# Tuning a nanobody against a peptidoglycan binding-like domain

The target is a peptidoglycan binding-like domain-containing protein from the cyanobacterial family Scytonemataceae, possibly just one domain of it.

Target sequence: MAIRGTPTPERQTAQGYRIPDYSKNNYKELMNILYGFGYVDPEDPSNDVEKKALIAFQKYMKITADGVYGPKTQEKLAEAMRILHGNLNTVLKTNFSFNEPFYGPKTTDAVKQFQHKYNVGAPAGEANLVTRQKLAEQVRVVVHSNDLSS

Starting nanobody: QVQLVESGGGLVQPGGSLRLSCAASGFTVGNNIMTWVRQAPGKGPEWIATIFPAGNTQYDDSTKGRFTISRDNAKNTLYLQMTSLKPEDTALYYCAKYRGFYPDYSGSDFFYRGPGTQVTVSS

Here is the predicted structure of the unmutated complex.
């Protein structure tokens, strides 16, 4: 089933990081992200499984969870990818660009590498919640830093 | 408290070079993801480069090959070496410390940044 929403112009964060229009190519890159993060239930036969996946993403990112693509969802998709890529860069010394916030083959390969190295029981290449939690634990080991204001 | 103070900007001719510095206090530069950003008047911010705790780096395509991010952990200082400067490089340059690498990432695009240092490239 096709995701619904409005096109969103490409824009930037306050730090100049790219926020792409994920509506292009019939939401191809949006769906790559939702599949990559494990939000799509492969056992759900319903026509709205992709909408449910978007709702789950929206709930996790604490935005309006209506299953509709818009500017807030655009921003959070890019943010989620920068977090994943930044954490992979930190732990595995990969070289993901924050201006390419997409879940592509290199992302899949890095997630597989991480899951193997840290014995994470999750579908290979899927940065699901368990994988992301384990990855965040390892980021803390690497950085030592908890430089929240104090 | 977290503080970042940039310096080393100024007026330079096209083709020239500058080295910017970002003196940090209240945290350890080498344990954090550090970024250089620039902003020209009337334009949005532009990411330039990032250095990760392990020392690996990332660059925006527009400055790749001309700009180099580095750090000196003993001096707790971040650097941006700029060469082959062009008029379009004219901007306010500032460094930033990114906070968004934890699993409970809520509002995580929040940054600590300095006031910036002006770079003007004019013939």

The site on the target spans a strand region at Q12–Y17, a loop at K93–E100, and a helical surface that includes Y60, I83, N89 and R140. Both chains are numbered sequentially, without an antibody numbering scheme.

All structures and effects on binding here are computational predictions, not measurements. Each candidate is built from and compared with the best design so far, called the parent. Mutations are always in the binder.

## Candidate 1: P103→W

The P103→W variant is predicted to bind worse. In CDR3, proline rests against target A136 and R140, whereas tryptophan lies against R132 instead. The large indole probably cannot fit where the compact ring sits. The parent keeps proline.

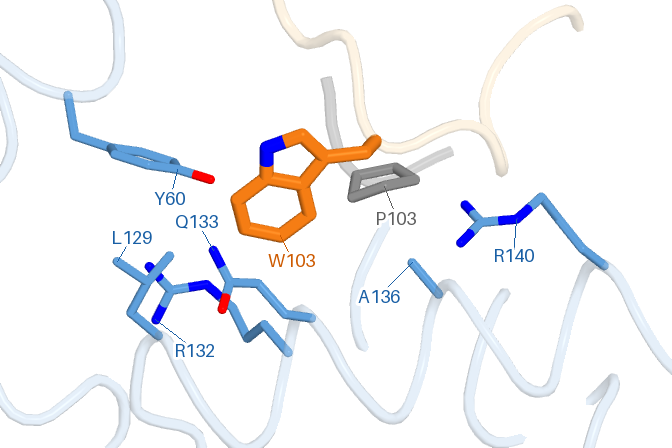
P103→W near target R132, A136 and R140, with the old side chain gray, the new one orange and target residues blue. Here and below, any dashes link polar atoms that lie close in one sampled model; a bond that most other predictions lack is treated as absent in the text.

## Candidate 2: N31→S

Our model estimates that N31→S leaves binding about the same. This CDR1 position trades packing against target V143 for a hydrogen bond to target D147, and the backbone of binder G107 gains one to target K76. The changes seem to offset each other, and the mutation is not kept.

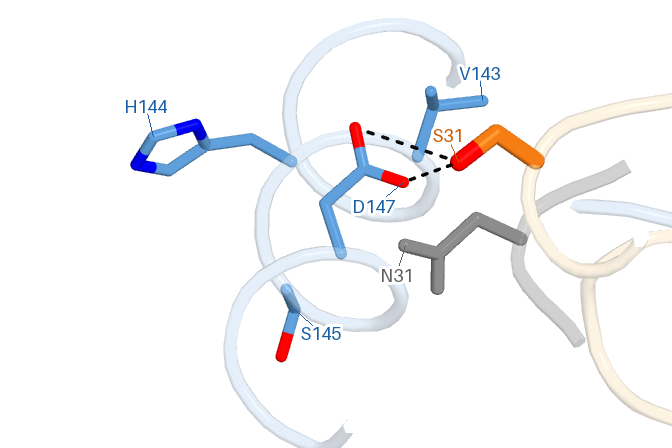
N31→S beside target V143 and D147.

## Candidate 3: T50→S and Q58→L

With T50→S and Q58→L, predicted binding suffers badly. In the parent's CDR2, T50 grazes target Y17, while Q58 lies against target N95 and hydrogen-bonds to its backbone. Leucine cannot make that bond, but the variant has no reliable placement, so the cause is uncertain. Both mutations are dropped.

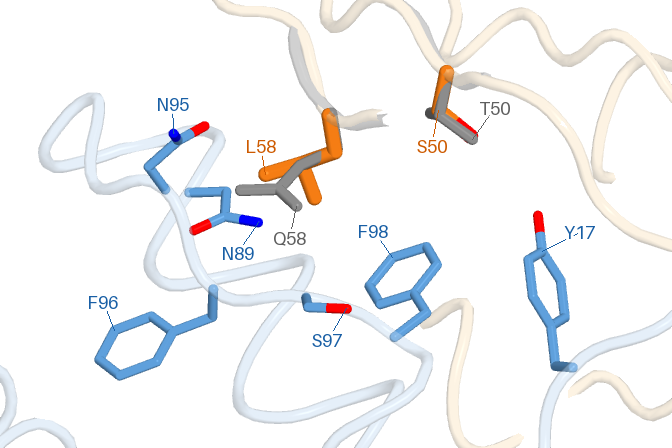
T50→S and Q58→L overlaid on the parent's pose, near target Y17 and N95.

## Candidate 4: N31→H and I33→Y

The variant with N31→H and I33→Y may well bind less tightly than the parent, by prediction. Binder N31 contacts target V143, and binder I33 just reaches target T90. Two larger rings might crowd CDR1, though the modelled complex is too uncertain to show this. The parent stands.

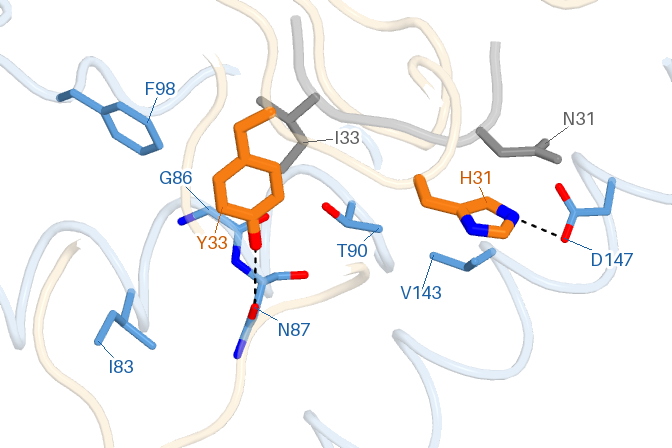
N31→H and I33→Y with target T90, V143 and D147.

## Candidate 5: F52→N

If F52→N is introduced, the computed verdict is severe impairment. The CDR2 phenylalanine sits against target N89 and F98, and with asparagine the binder finds no convincing pose. A small polar amide probably cannot replace that broad aromatic surface. Phenylalanine stays.

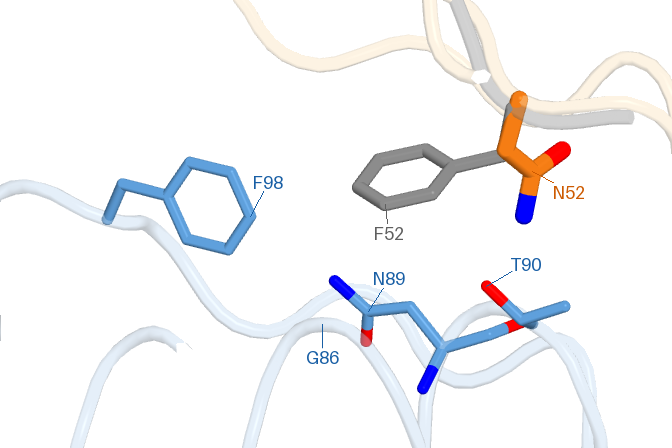
F52→N overlaid on the parent's pose, beside target N89 and F98.

## Candidate 6: Y98→W and P103→D

The variant carrying Y98→W and P103→D is predicted to bind better. In CDR3, Y98 has no consistent partner, but the larger tryptophan reaches target R82, I83 and F98. Aspartate gives up proline's packing and only brushes target A136.

Elsewhere, binder N31 gains a hydrogen bond to target D147 and binder Y105 meets target R132, while the backbone of binder P45 loses its bond to target Q12. Added burial of the indole is a plausible benefit, but neither mutation is tested alone. Both enter the new parent.

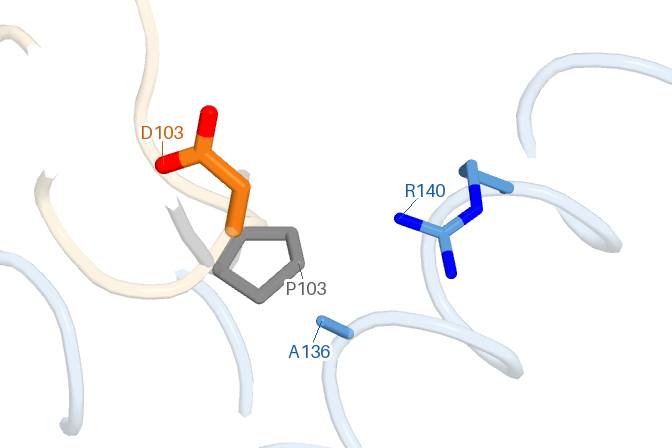
P103→D beside target A136 and R140.

## Candidate 7: T35→M

Our model estimates that T35→M greatly diminishes binding. The CDR1 threonine hydrogen-bonds to target Y17, whereas methionine only leans on it. Binder D109 also loses its packing against target E79. A short polar side chain seems to suit this spot better than a long nonpolar one, and threonine is retained.

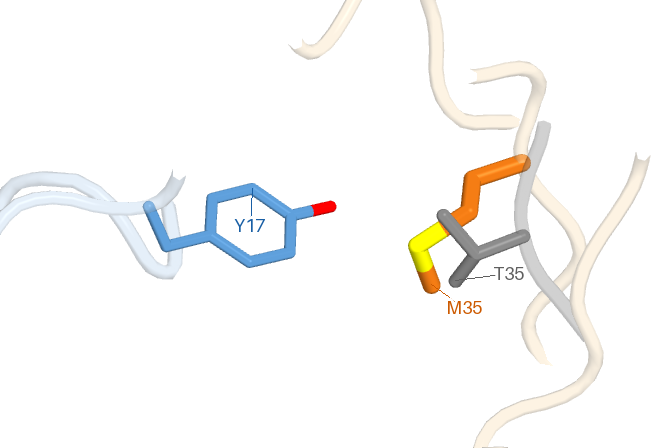
T35→M beside target Y17.

## Candidate 8: N31→D, F101→V, Y102→A and Y105→F

With N31→D, F101→V, Y102→A and Y105→F, predicted binding suffers heavily. Binder D31 loses target V143 and the hydrogen bond to D147, perhaps through repulsion between the two acids. In CDR3, V101 lacks phenylalanine's packing against target N87 and V139, while position 102 touches only lightly either way. Binder F105 stays on target Y60, A80 and I83, exchanging R132 for M61. Lost surface may explain the drop, but no single mutation can be blamed. None is kept.

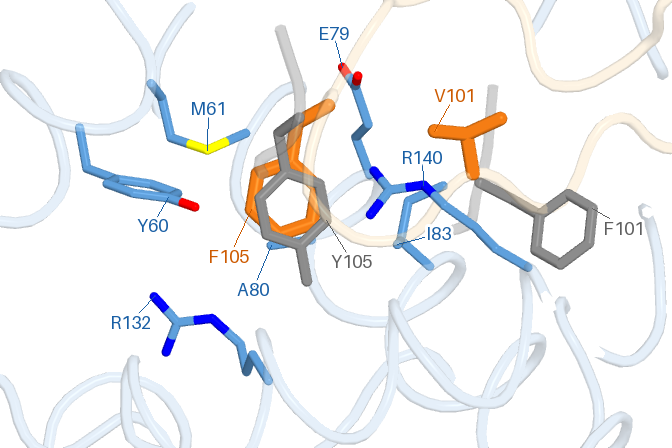
Y105→F and F101→V with target Y60, M61, I83 and R140.

## Candidate 9: Q58→A

Taken alone, Q58→A may well bind more tightly than the parent, according to the prediction. Glutamine's hydrogen bonds to the backbone of target N95 and F96 give way to light contacts, and the binder shifts. In its framework, W47 gains a backbone-to-backbone hydrogen bond with target G16 and packing against target S97, and P45 recovers its bond to target Q12.

In exchange, binder N31 loses target V143 and D147, and binder T35 loses its bond to target Y17. Alanine's small size may let the binder settle more favorably, which bulkier leucine presumably would not. This becomes the parent.

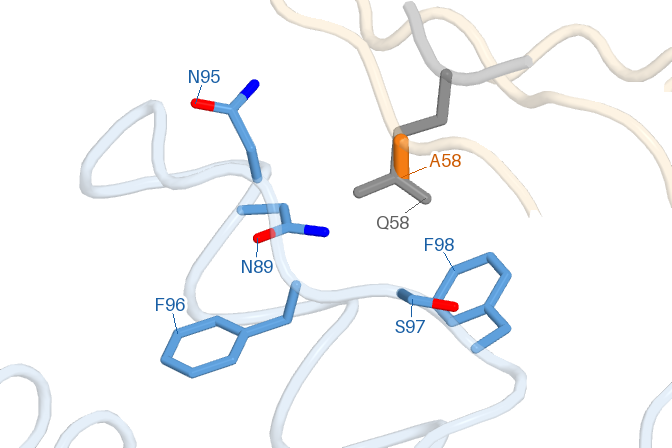
Q58→A facing target N89 and the N95–F98 loop segment.

## Candidate 10: G30→S, A54→G, Y105→R and F111→Y

If G30→S, A54→G, Y105→R and F111→Y are introduced, binding is expected to fall sharply. Binder Y105 covers target Y60, M61, A80 and I83, but arginine holds only Y60, suggesting that a charged chain suits this largely nonpolar patch poorly. Binder G54 loosens CDR2's contact with target K93, position 30 stays unengaged, and position 111 remains on target Q15.

Binder D104 gains a hydrogen bond to target Y60 and a salt bridge to R132, but binder W47, T50 and T57 lose contacts with the target loop. The parent stands.

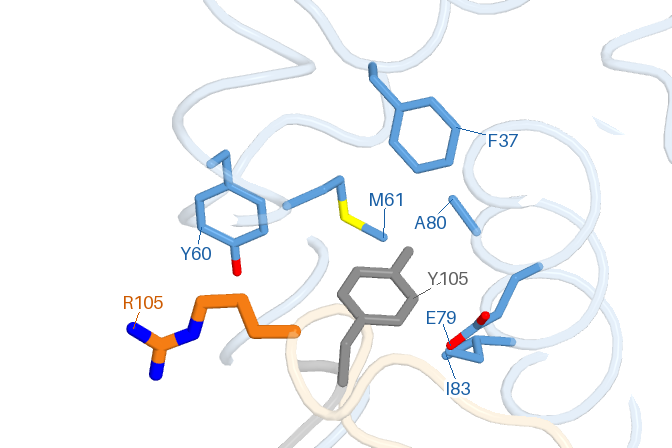
Y105→R among target Y60, M61, A80 and I83.

## Candidate 11: N31→D, I33→R, F101→V and Y102→W

The combination of N31→D, I33→R, F101→V and Y102→W is predicted to bind far worse. In the parent, N31 hydrogen-bonds to the backbone of target N146, I33 grazes target T90, F101 lies against target R140, and Y102 engages target I83 and N87. New charges in CDR1 and resized side chains in CDR3 could disturb all of these, but no dependable pose shows which matters. The set is discarded.

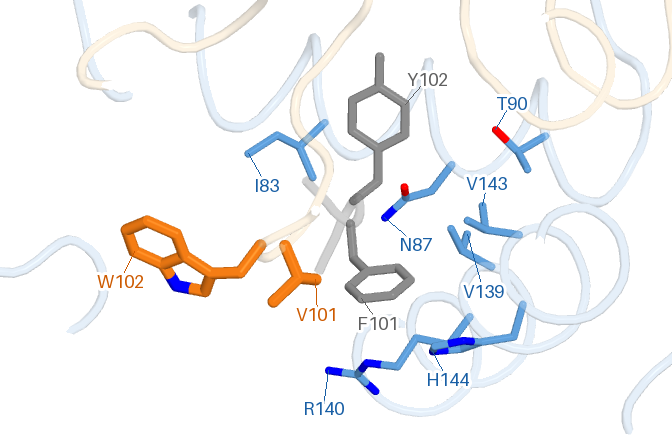
Y102→W and F101→V overlaid on the parent's pose, near target I83, N87 and R140.

## Candidate 12: A58→Q and F111→Y

Our model estimates that A58→Q with F111→Y strongly diminishes binding. Glutamine regains its bonds to the backbone of target N95 and F96, and the pose shifts. Binder T50 gains a hydrogen bond to target Y17, but binder P45 and W47 lose their backbone bonds to target Q12 and G16. Binder Y111 keeps the contact with target Q15. This mirrors candidate 9, making glutamine the likelier cause. Neither mutation is kept.

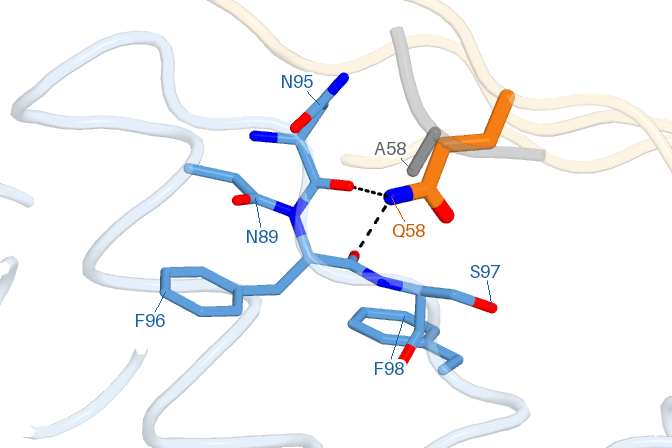
A58→Q beside target N95 and F96.

## Candidate 13: G30→Q, N31→S, P53→R and D103→S

With G30→Q, N31→S, P53→R and D103→S, predicted binding suffers greatly. The binder adopts a different pose. CDR2 position 53 leaves target V142, and the arginine lies against target Y35 and V49, bonding to the backbone of D41 and D44. Binder Q30 merely brushes target N47, while binder S31 loses target N146. Binder S103 lacks the salt bridge that aspartate makes with target R140 in the parent. The shift toward positive charge may favor this other, acidic region. The parent is retained.

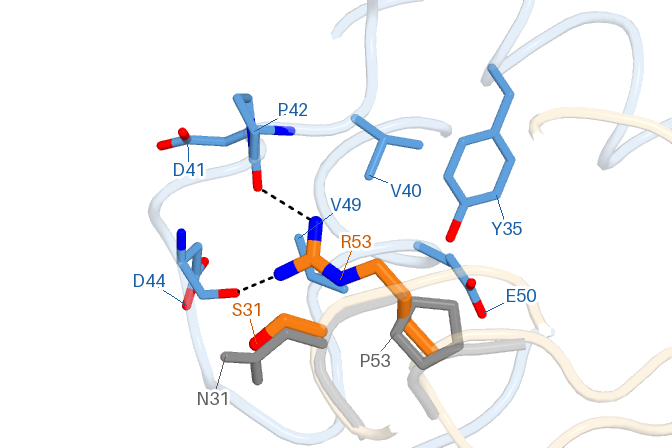
P53→R and N31→S near target Y35, D41, D44 and E50, with the parent overlaid on the variant's pose.

## Candidate 14: F52→N, F101→I, Y105→M and F111→Y

As modelled, the variant with F52→N, F101→I, Y105→M and F111→Y may well bind far less tightly than the parent. Three binder rings disappear: F52 from target G86, N89 and F98, F101 from target R140, and Y105 from the patch around target M61. Position 111, on target Q15 in the parent, stays aromatic. No reliable pose emerges, and F52→N, damaging by itself earlier, could be enough to explain the result. Nothing carries forward.

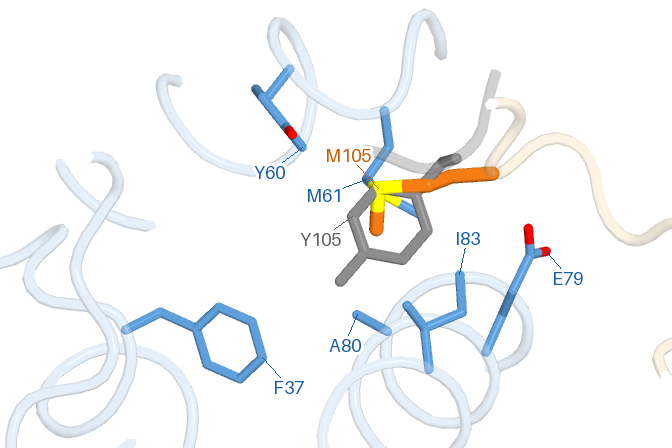
Y105→M with target Y60, M61, A80 and I83.

## Candidate 15: V29→F, I33→L, G100→H and F111→Y

If V29→F, I33→L, G100→H and F111→Y are introduced, the computed verdict is improvement. Positions 29 in CDR1 and 100 in CDR3 have no lasting target contact before or after. Binder L33 still grazes target T90, and binder Y111 still rests on target Q15. Elsewhere, binder N31 gains a hydrogen bond to the backbone of target V143, and binder F101 leaves target R140. The contacts do not explain the gain, though altered loop shape might. All four enter the new parent.

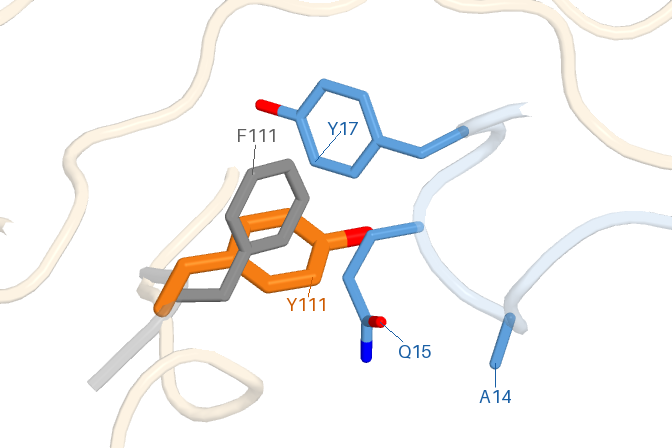
F111→Y beside target A14, Q15 and Y17.

## Candidate 16: A58→Q, W98→Y, D103→P and S106→P

The variant with A58→Q, W98→Y, D103→P and S106→P is predicted to bind far worse. It undoes two earlier gains, removing the small A58, the D103 salt bridge to target R140, and W98, which in this parent lies against target Q15 and Y17 and hydrogen-bonds to the latter. Binder S106 has no stable contact, but proline could constrain CDR3. The variant cannot be placed reliably and is dropped.

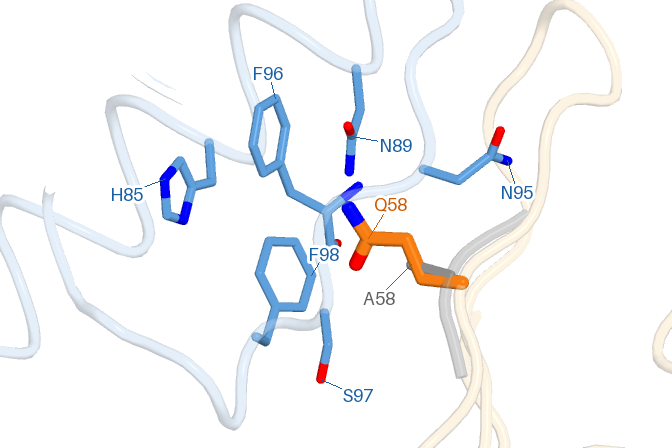
A58→Q overlaid on the parent's pose, near target N89, N95 and F96.

## Candidate 17: N31→Q and P53→L

Our model estimates that N31→Q with P53→L makes little difference to binding. Binder Q31 stays against target V143 but moves its hydrogen bond to D147. Binder L53 meets target V143 and N146 in place of V142. Binder G30 and Y102 add contacts with target N146 and R140, respectively. This edge of the site appears to accept several arrangements, and the parent stays.

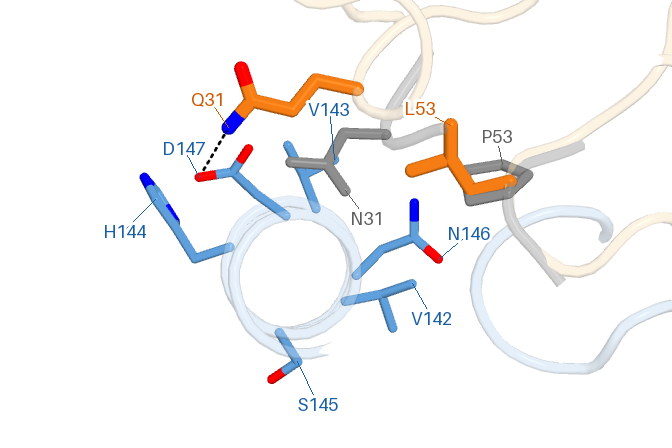
N31→Q and P53→L along target V142–D147.

## Candidate 18: N32→L, Y59→N, Y105→Q and D109→S

With N32→L, Y59→N, Y105→Q and D109→S, predicted binding suffers severely. In the parent, N32 in CDR1 has no regular partner, and the backbone of Y59 in CDR2 bonds to target S97. Binder D109 touches target Q15 near the like-charged E79. Serine should ease that repulsion, but binder Q105 offers a polar amide to the nonpolar patch around target M61. Without a trustworthy pose, the effects cannot be separated. None is kept.

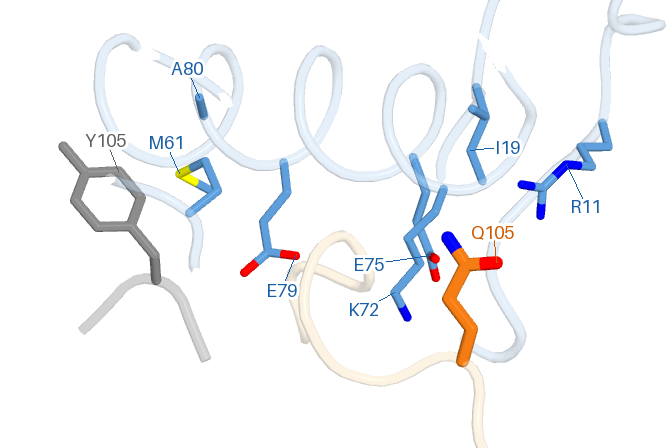
Y105→Q overlaid on the parent's pose, near target M61, E79 and A80.

## The resulting design

Candidate 15 is the best overall and is predicted to bind far better than the start, with a confidently modelled interface. It carries V29→F, I33→L, Q58→A, Y98→W, G100→H, P103→D and F111→Y.

Final sequence: QVQLVESGGGLVQPGGSLRLSCAASGFTFGNNLMTWVRQAPGKGPEWIATIFPAGNTAYDDSTKGRFTISRDNAKNTLYLQMTSLKPEDTALYYCAKWRHFYDDYSGSDFYYRGPGTQVTVSS

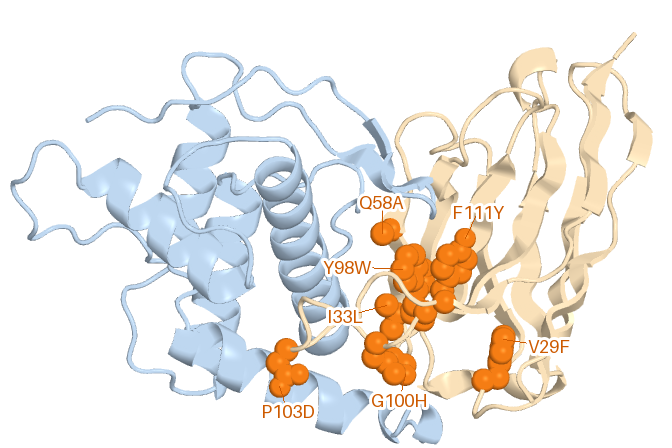
The final complex, with the target pale blue, the binder pale orange and side chains that differ from the start as orange spheres.

## What this target wants from a binder

The predictions favor aromatic rings at binder position 52, against target N89 and F98, and at 105, on target Y60, M61, A80 and I83. The evidence is firmer for 52, since 105 changes only alongside other positions. They also favor binder W98 and D103 as a pair, which end up on target Q15 and Y17 and in a salt bridge with target R140, respectively.

A small side chain is favored at binder position 58, apparently letting framework P45 and W47 bond through their backbones to target Q12 and G16. Binder N56, T57, Y59 and D60 add hydrogen bonds along the target loop. Binder position 31 is more forgiving and accepts neutral polar side chains such as asparagine, serine and glutamine.

The predictions argue against asparagine at binder position 52, methionine at 35, tryptophan at 103 and a return to glutamine at 58. Combinations that strip rings from CDR3 also fare poorly. An extra local hydrogen bond is not favored in itself, so judge each mutation by how the whole binder sits afterward.